The target is a glutaredoxin family protein from a Solirubrobacterales bacterium.

Target sequence: MRITFLSRPGCHLCDVALDELNSHLKARYAEPGGLRPKDVALDVVNIELDDRLHRRYLERIPVILVDGEEVSDLAFDAERLDAAITLGSEGEG

Starting antibody Fv, numbered sequentially along each chain: VH: EVQLVESGAEVKKPGASVKVSCKASGYTFTSSIITWVRQAPGQGLEWMGWILPKDGGTNYAQRLQGRVTMTTDTSTSTAYMELRSLRSDDTAVYYCARFGSLDPSDSSYNPPPWGQGTLVTVSS VL: DIQMTQSPSSLSASVGDRVTITCRASQSIQMVLNWYQQKPGKAPKLLISAAFFLQSGVPSRFSGSGSGTDFTLTISSLQPDDFATYYCQQNLYKDLTFGQGTKLEIK

Computed backbone of the complex, before any changes:
Amino acid sequence: MRITFLSRPGCHLCDVALDELNSHLKARYAEPGGLRPKDVALDVVNIELDDRLHRRYLERIPVILVDGEEVSDLAFDAERLDAAITLGSEGEG
Amino acid sequence: EVQLVESGAEVKKPGASVKVSCKASGYTFTSSIITWVRQAPGQGLEWMGWILPKDGGTNYAQRLQGRVTMTTDTSTSTAYMELRSLRSDDTAVYYCARFGSLDPSDSSYNPPPWGQGTLVTVSS
Amino acid sequence: DIQMTQSPSSLSASVGDRVTITCRASQSIQMVLNWYQQKPGKAPKLLISAAFFLQSGVPSRFSGSGSGTDFTLTISSLQPDDFATYYCQQNLYKDLTFGQGTKLEIK
Repeated sequence: MRITFLSRPGCHLCDVALDELNSHLKARYAEPGGLRPKDVALDVVNIELDDRLHRRYLERIPVILVDGEEVSDLAFDAERLDAAITLGSEGEG
Repeated sequence: EVQLVESGAEVKKPGASVKVSCKASGYTFTSSIITWVRQAPGQGLEWMGWILPKDGGTNYAQRLQGRVTMTTDTSTSTAYMELRSLRSDDTAVYYCARFGSLDPSDSSYNPPPWGQGTLVTVSS
Repeated sequence: DIQMTQSPSSLSASVGDRVTITCRASQSIQMVLNWYQQKPGKAPKLLISAAFFLQSGVPSRFSGSGSGTDFTLTISSLQPDDFATYYCQQNLYKDLTFGQGTKLEIK
């Protein structure tokens, strides 16, 4: 499954959210039977690389998606992330 | 599986040009940048530039501006890097790599694959 | 242009040692830093993305930390397979620059 983090240079809210995401994923890796690195890919995307991404997401970053499903914008949401990870892990990759 | 397969090794004389190909398979070619990186013998990795196949947009390393052209052929899922006016210090292994996906709905993304590398030797 | 500076340039260490390699960016790259391992004659292998995120198949003795401009790759107990050259690479700005590399050699 893929976690996508939409960001851009100079985005302070993106710094905060990515740090929170980091801390959350580290905790999930530490749990017995928890999240495994082999099961997840994290992709941090600079929206400035593509004009369509930039126009669509500029007012909303940071945006976190799991397998294309948006789970949060502007702030990290651990419960919505975990819910989406559960649904994504049920899907055939 | 995601794969990037590069063209074979080349030997060139100073002043010539070289065009390295990178054929991609196993993912949506148009949604990810293809990055070109070279490595001279015994030296580190040097970012050369990238191309987005969707629209042909490029960004080149300033040191190589004017000498490098990156293109794609979306019908064959192939990226190309052409380096002109070759010098002996252009002798290197040339890699292509997939760096991320700009399509948030692309669930097929894996850690970025690299091509196997193409040795280009520039000697008189 | 974002410059990435690694330290040290080379390092000799023994199996079982704890090894720390640092990377400094010339300006903030948030946490958008990759670590690569490269063995002679092979393409680089991505070990860590987003400063902390271990890639599939990477042993848990590897870890990454840092944000902003200062980043660290740590190998908690060095194994024979870990003797290689390591590169940091910023992935935030359009110029996807690499550090100059750190060669890790067996002592």

All structures and binding effects here are predicted by computer, not measured in a laboratory.

## Round 1: Two CDR3 loops

What do heavy-chain Y109D and light-chain L92F do? Y109 rests against target R2, A41 and D43, while L92 touches target P9 and hydrogen-bonds to N46 through its backbone.

Result: Predicted affinity holds steady, and the starting design remains the reference. F92 preserves the leucine's contacts. D109 only grazes the target, suggesting that the tyrosine is dispensable.

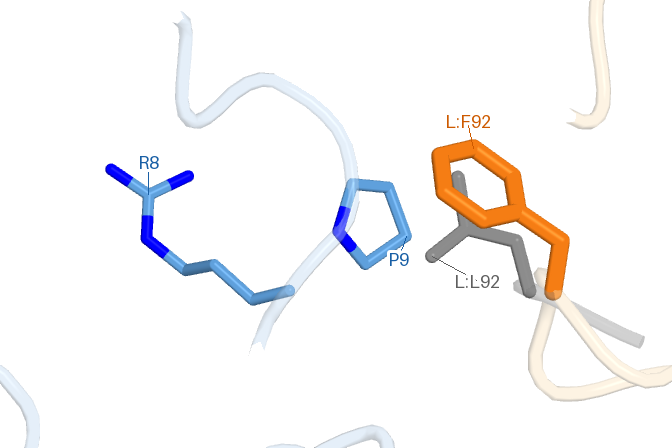
Light-chain L92F beside target R8 and P9, with the old side chain gray, the new one orange and target residues blue. Throughout, dashed lines are the polar contacts of just the one model drawn; the text counts only contacts that most of the models share.

## Round 2: Both positions 52

How do heavy-chain L52M and S107D fare with light-chain F52L? L52 brushes target L49, S107 meets target D67, and F52 covers target N22, L25, K26 and L42.

Result: Predicted affinity falls sharply. Heavy-chain M52 reaches target L49 and D50, but light-chain L52 retains only N22. Lost coverage of that helix may be costly, as may placing heavy-chain D107 near the target's acidic D67.

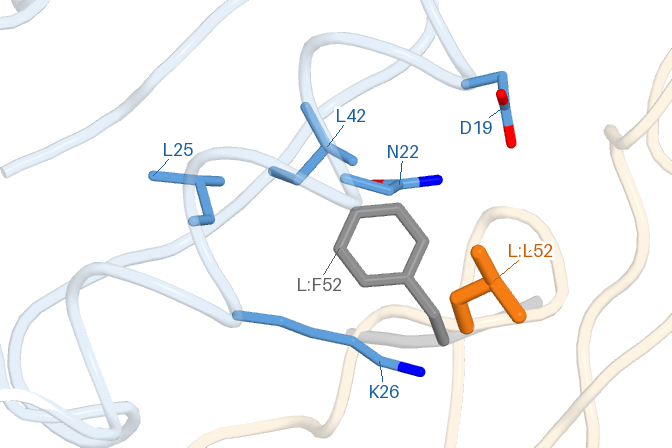
Light-chain F52L with target D19, N22, L25, K26 and L42.

## Round 3: A lysine in CDR-H3

What happens with heavy-chain S101K and light-chain L54I? The S101 backbone hydrogen-bonds to target R2 and D43, and L54 skims target P37.

Result: Predicted affinity barely moves, so neither is kept. K101 forms a salt bridge with target D43, bonds to T4 and touches V45, while I54 stays peripheral. Neighboring CDR-H3 residues lose contacts, perhaps cancelling the gain.

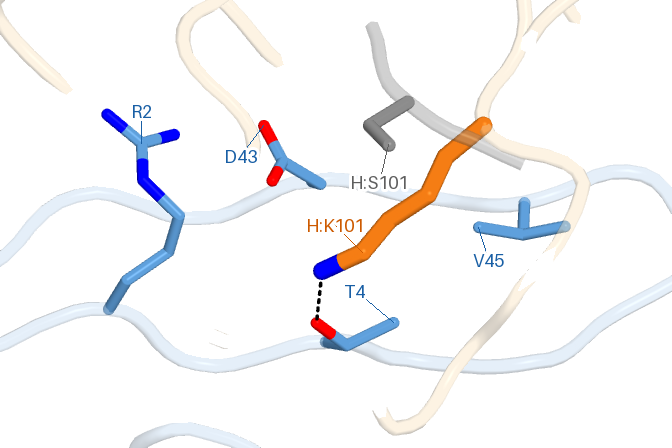
Heavy-chain S101K with target R2, T4, D43 and V45.

## Round 4: Two aromatic rings

What if heavy-chain D103Y accompanies light-chain L92F? D103 makes a backbone hydrogen bond to target R2, and L92 contacts target P9 and N46.

Result: There is a large fall in predicted affinity. The antibody shifts, Y103 lands on target R52, and heavy-chain K54 loses its salt bridge to target D50. Since L92F was tolerated in round 1, D103Y is the likelier cause.

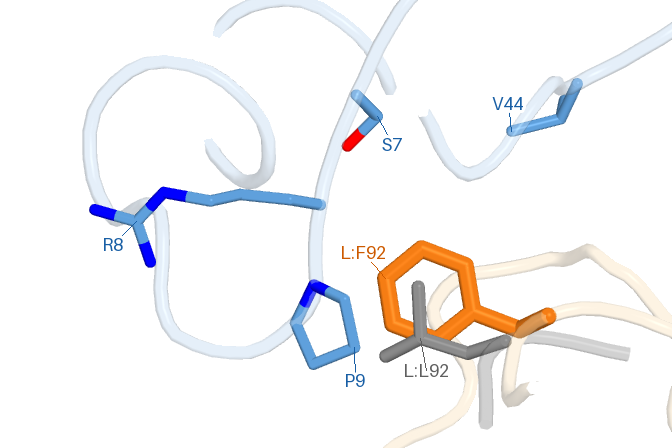
Light-chain L92F with target S7, R8, P9 and V44.

## Round 5: CDR-H3 and CDR-L1

How does the interface respond to heavy-chain S101F and L102F with light-chain M31H? S101 bonds to target R2 and D43, L102 touches target L49 and L53, and M31 lies along target L18, D19 and N22.

Result: Predicted affinity falls steeply. H31 bonds to target D19, but the pose moves, sending F102 to target T4, L6 and L65 and breaking the D50 salt bridge. Adjacent rings may crowd the loop, though no substitution is isolated.

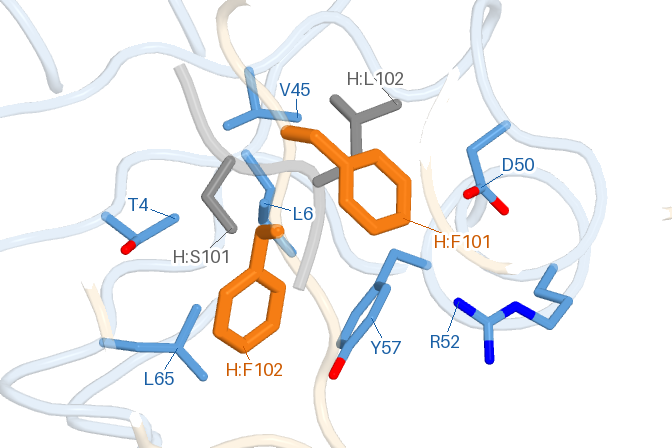
Heavy-chain L102F and S101F amid target T4, L6, V45, D50, R52, Y57 and L65.

## Round 6: Charged and polar positions

What comes of heavy-chain K54R and D106A with light-chain M31Q? K54 pairs with target D50 near the like-charged R52, the D106 backbone bonds to target R2, and M31 meets target L18, D19 and N22.

Result: Predicted affinity rises, and this design becomes the reference. R54 keeps the salt bridge and leans on target R52, A106 adds a backbone bond to target G68, and Q31 hydrogen-bonds to target N22. Better polar pairing plausibly helps, but the substitutions share the credit.

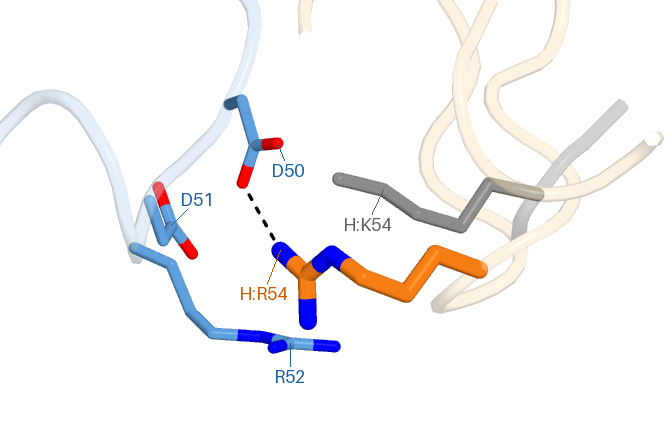
Heavy-chain K54R with target D50, D51 and R52.

## Round 7: Two leucines

What follows from heavy-chain L52N and light-chain L92F? L52 now sits against target D50, while L92 contacts target P9 and N46.

Result: The pair raises predicted affinity and is carried into the new reference. N52 hydrogen-bonds to target D50 and the L49 backbone, and heavy-chain D55 gains a bond to the target D51 backbone. F92 adds nothing new, so an amide suiting this acidic patch is the likelier explanation.

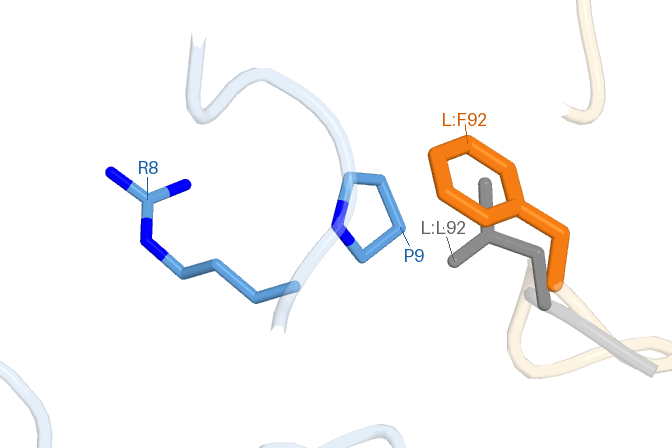
Light-chain L92F beside target R8 and P9.

## Round 8: Both CDR3 loops again

Where do heavy-chain G100R and A106D with light-chain Y93S lead? G100 has no steady contact, the A106 backbone bonds to target R2, and Y93 rests on target P9.

Result: Predicted affinity falls. R100 reaches target L49, but D106 loses the bond to R2 and S93 leaves P9. Rings stack well against proline, so removing the tyrosine may contribute.

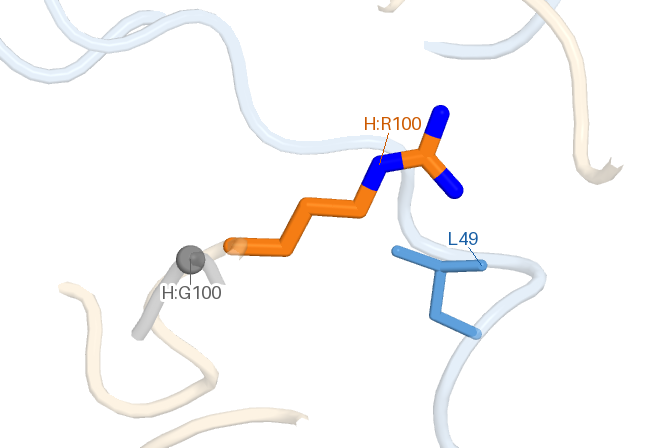
Heavy-chain G100R beside target L49.

## Round 9: The middle of CDR-H3

What do heavy-chain L102F and P104F change? L102 only brushes target L49, D50 and L53, while P104 sits on target L6, L53, Y57 and L65.

Result: Predicted affinity is essentially unchanged, and the reference stands. F102 settles against target V45, L49, D50 and L53. F104 covers target T4, L6, L53 and L65, with a backbone bond to G68. This largely hydrophobic surface accommodates both rings, yet the contacts don't explain the absent gain.

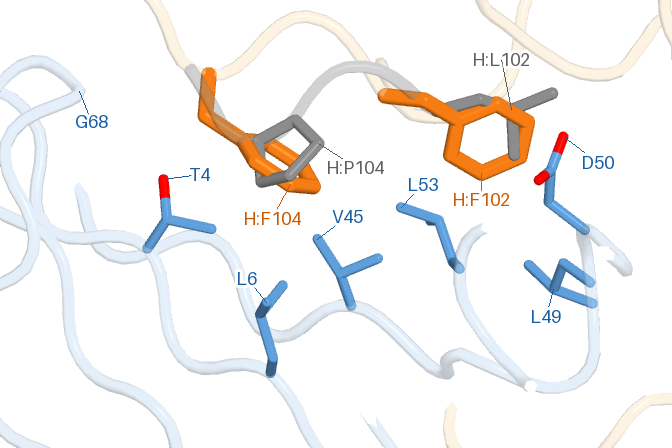
Heavy-chain P104F and L102F with target T4, L6, V45, L49, D50, L53 and G68.

## Round 10: One larger, two smaller

How does heavy-chain L102F fare alongside light-chain V32A and D95S? L102 grazes target L49, D50 and L53, V32 touches target V44, and D95 has no lasting contact.

Result: Predicted affinity falls a long way. F102 fits against the leucine's partners, while A32 loses V44 and S95 stays clear of the target. Round 9 tolerated F102, pointing toward the light-chain substitutions without separating them.

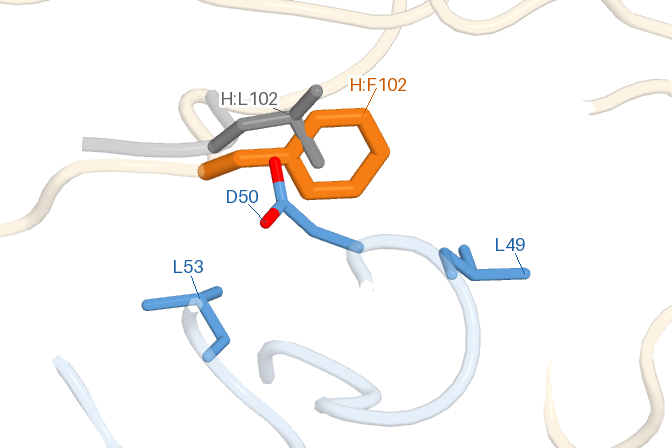
Heavy-chain L102F with target L49, D50 and L53.

## Round 11: Later in CDR-H3

What is the effect of heavy-chain S105Q and Y109D? S105 skims target G68, and Y109 leans on target R2.

Result: No clear change in predicted affinity appears, and neither is retained. Q105 brushes target R56, L65 and G68, while D109 forms no salt bridge with R2. Both positions seem peripheral.

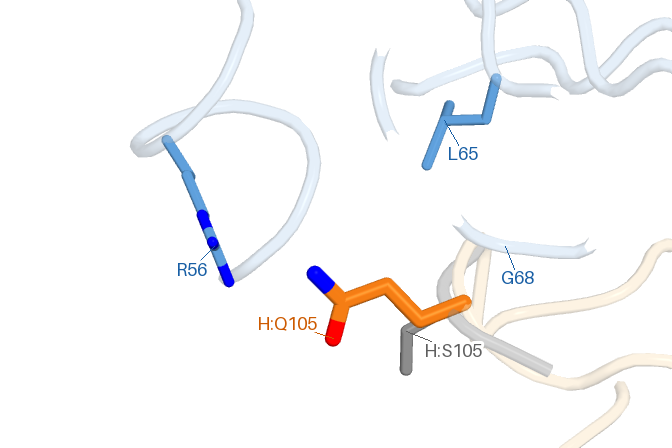
Heavy-chain S105Q with target R56, L65 and G68.

## Round 12: Across the heavy chain

What about heavy-chain R54L, S107A and Y109H? R54 pairs with target D50, S107 lightly touches target R2, D67 and G68, and Y109 meets R2.

Result: Together they lower predicted affinity. L54 touches target R52 but cannot form a salt bridge, and heavy-chain D55 loses its bond to target D51. A107 drops out of contact, and the H109 backbone bonds to target R2. The missing positive charge is the leading suspect.

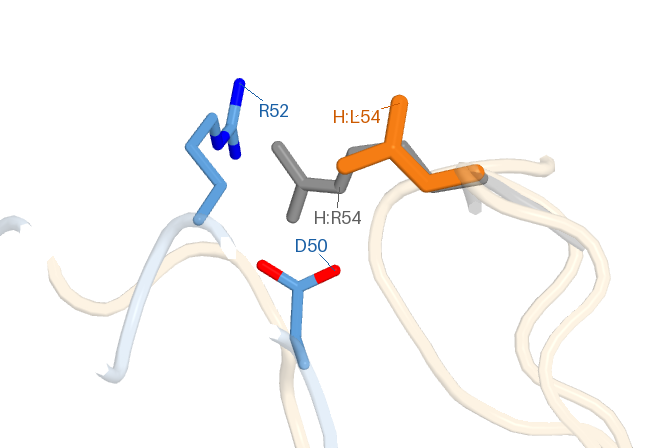
Heavy-chain R54L with target D50 and R52.

## Round 13: CDR-H2 and CDR-H3

How do heavy-chain D55S, S101M and Y109L compare? D55 bonds to the target D51 backbone despite nearby negative charges, S101 grazes target D43 and V45, and Y109 touches target R2.

Result: Predicted affinity stays level, leaving the reference in place. M101 meets target V45, L109 loses contact, and heavy-chain R54 gains a salt bridge to target D51. S55 gives up a hydrogen bond but removes repulsion, possibly an even trade.

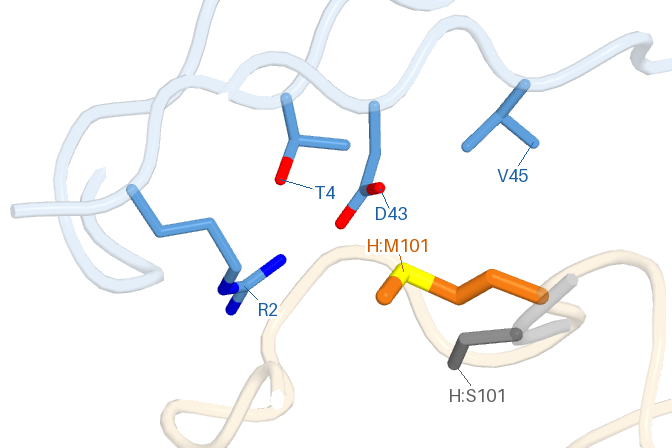
Heavy-chain S101M with target R2, T4, D43 and V45.

## Round 14: Rearranging charges

What happens under heavy-chain N52D and R54Y with light-chain Q31K? N52 and R54 both engage target D50, while Q31 touches target L18 and bonds to N22.

Result: Predicted affinity falls drastically, and the model cannot place the antibody reliably. New contacts are therefore unknown, but adding an acid and removing an arginine beside target D50 and D51 would plausibly cause repulsion.

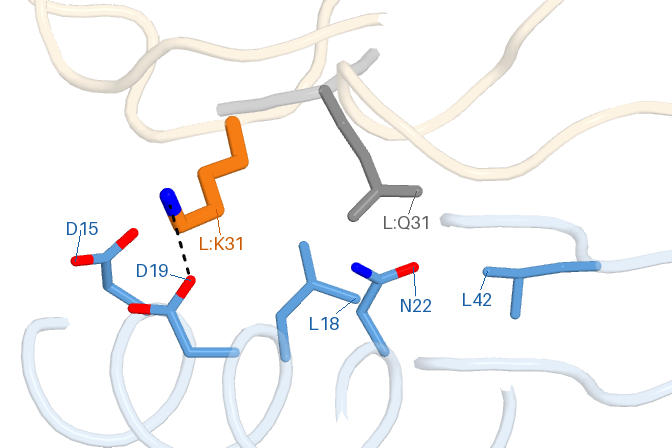
Light-chain Q31K with target D15, L18, D19, N22 and L42.

## Round 15: Loop and framework

What do heavy-chain S107P and Y109H do with light-chain S49T? S107 skims target R2, D67 and G68, Y109 meets R2, and framework residue S49 brushes target L42.

Result: Predicted affinity is about the same, so nothing carries forward. T49 bonds to the target L42 backbone, while P107 and H109 lose contact. That tolerance strengthens the case against R54L in round 12.

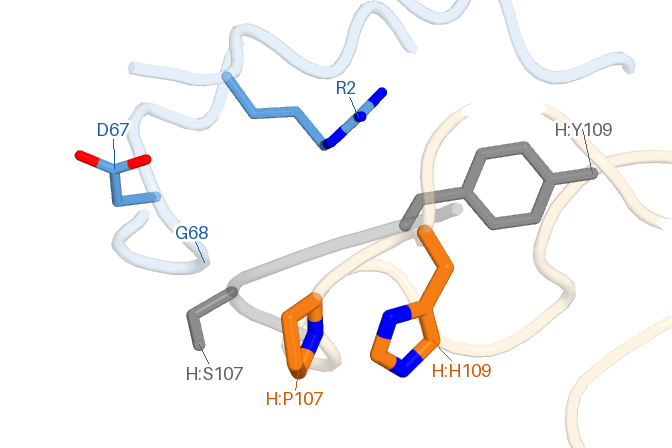
Heavy-chain S107P and Y109H with target R2, D67 and G68.

## Round 16: Three aromatic rings

What if light-chain F52W joins heavy-chain L102F and P104F? F52 now only grazes target N22, L102 brushes target L49, D50 and L53, and P104 covers target L6, L53, Y57 and L65.

Result: Predicted affinity rises, making this the reference. W52 hydrogen-bonds to target N22 and spreads over L25 and K26, while the phenylalanines repeat their round 9 contacts. That round differed only in lacking W52, so the tryptophan makes the difference here, probably through its broad ring and hydrogen-bond donor.

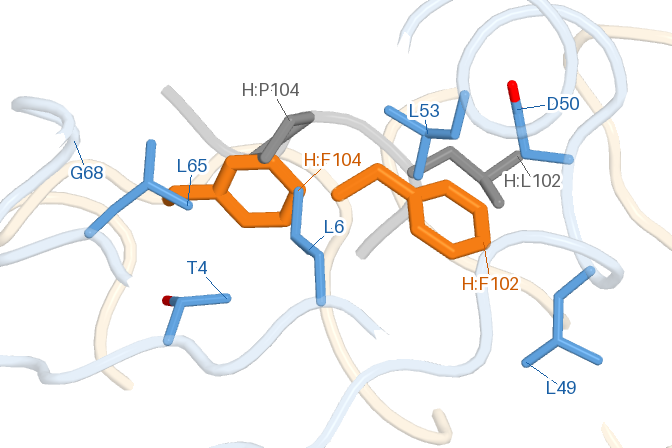
Heavy-chain P104F and L102F with target T4, L6, L49, D50, L53, L65 and G68.

## Round 17: A glycine and a valine

How do heavy-chain G100R and light-chain V32A behave together? G100 makes no steady contact, and V32 touches target V44.

Result: Predicted affinity hardly changes, and the reference stays. R100 meets target L49 as heavy-chain I33, W50 and N52 lose it, apparently exchanging contacts. A32 scarcely reaches target V44, so losing that contact alone seems insufficient to explain round 10.

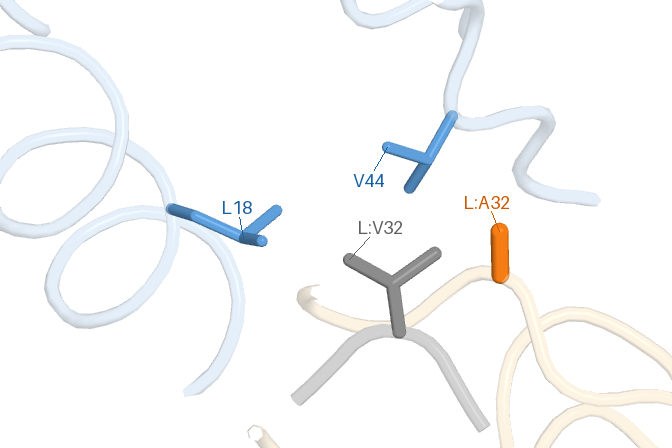
Light-chain V32A with target L18 and V44.

## Round 18: The base of CDR-H3

What comes of heavy-chain G100R, P111V and P112Y? None of the original residues contacts the target consistently.

Result: Predicted affinity remains similar, and none is kept. R100 again takes over target L49, V111 stays clear, and Y112 grazes target R2 and D43. Heavy-chain N110 gains a bond to R2, but the losses at L49 may offset it.

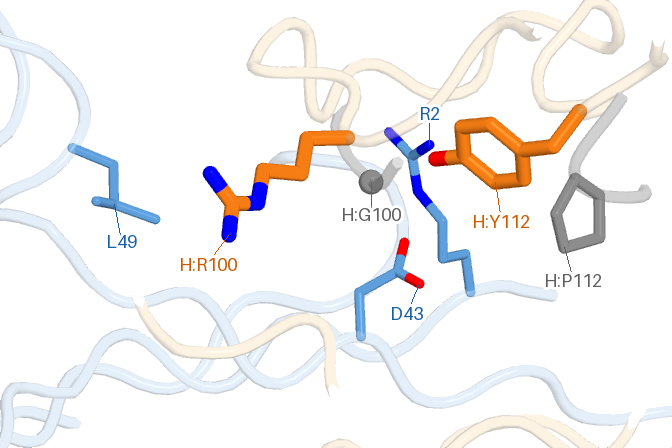
Heavy-chain G100R and P112Y with target R2, D43 and L49.

## What this target wants

The round 16 design is the best overall, with a confidently modelled interface and far higher predicted affinity than the start. It carries heavy-chain L52N, K54R, L102F, P104F and D106A, plus light-chain M31Q, F52W and L92F.

Final sequence: VH: EVQLVESGAEVKKPGASVKVSCKASGYTFTSSIITWVRQAPGQGLEWMGWINPRDGGTNYAQRLQGRVTMTTDTSTSTAYMELRSLRSDDTAVYYCARFGSFDFSASSYNPPPWGQGTLVTVSS VL: DIQMTQSPSSLSASVGDRVTITCRASQSIQQVLNWYQQKPGKAPKLLISAAWFLQSGVPSRFSGSGSGTDFTLTISSLQPDDFATYYCQQNFYKDLTFGQGTKLEIK

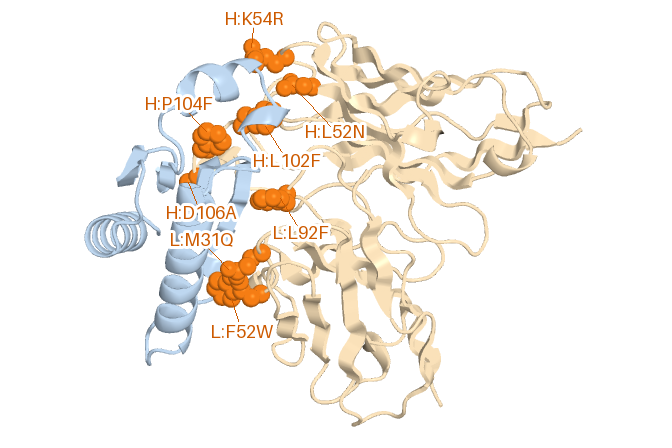
The final complex, with the target pale blue, the binder pale orange and side chains differing from the start as orange spheres.

At the target's acidic D50 and D51, the predictions favor a hydrogen-bonding amide at heavy-chain 52 and a positive charge at heavy-chain 54. Along the target helix bearing D19, N22, L25 and K26, they favor tryptophan at light-chain 52, the best-isolated gain, with glutamine at light-chain 31.

Hydrophobic contacts complete the modelled interface. Heavy-chain F102 and F104 cover target L6, V45, L49, L53 and L65, though they bring no gain by themselves. Heavy-chain I33 and W50 meet target L49, light-chain F53 lies on target V40 to L42, and light-chain F92 and Y93 meet target P9. Heavy-chain 109 accepts varied side chains.

The predictions argue against stripping the charge from heavy-chain 54, adding acid beside target D50, shrinking light-chain 52 or 93, and putting rings at heavy-chain 101 or 103. Each warning rests on combined substitutions, so the individual blame remains an inference.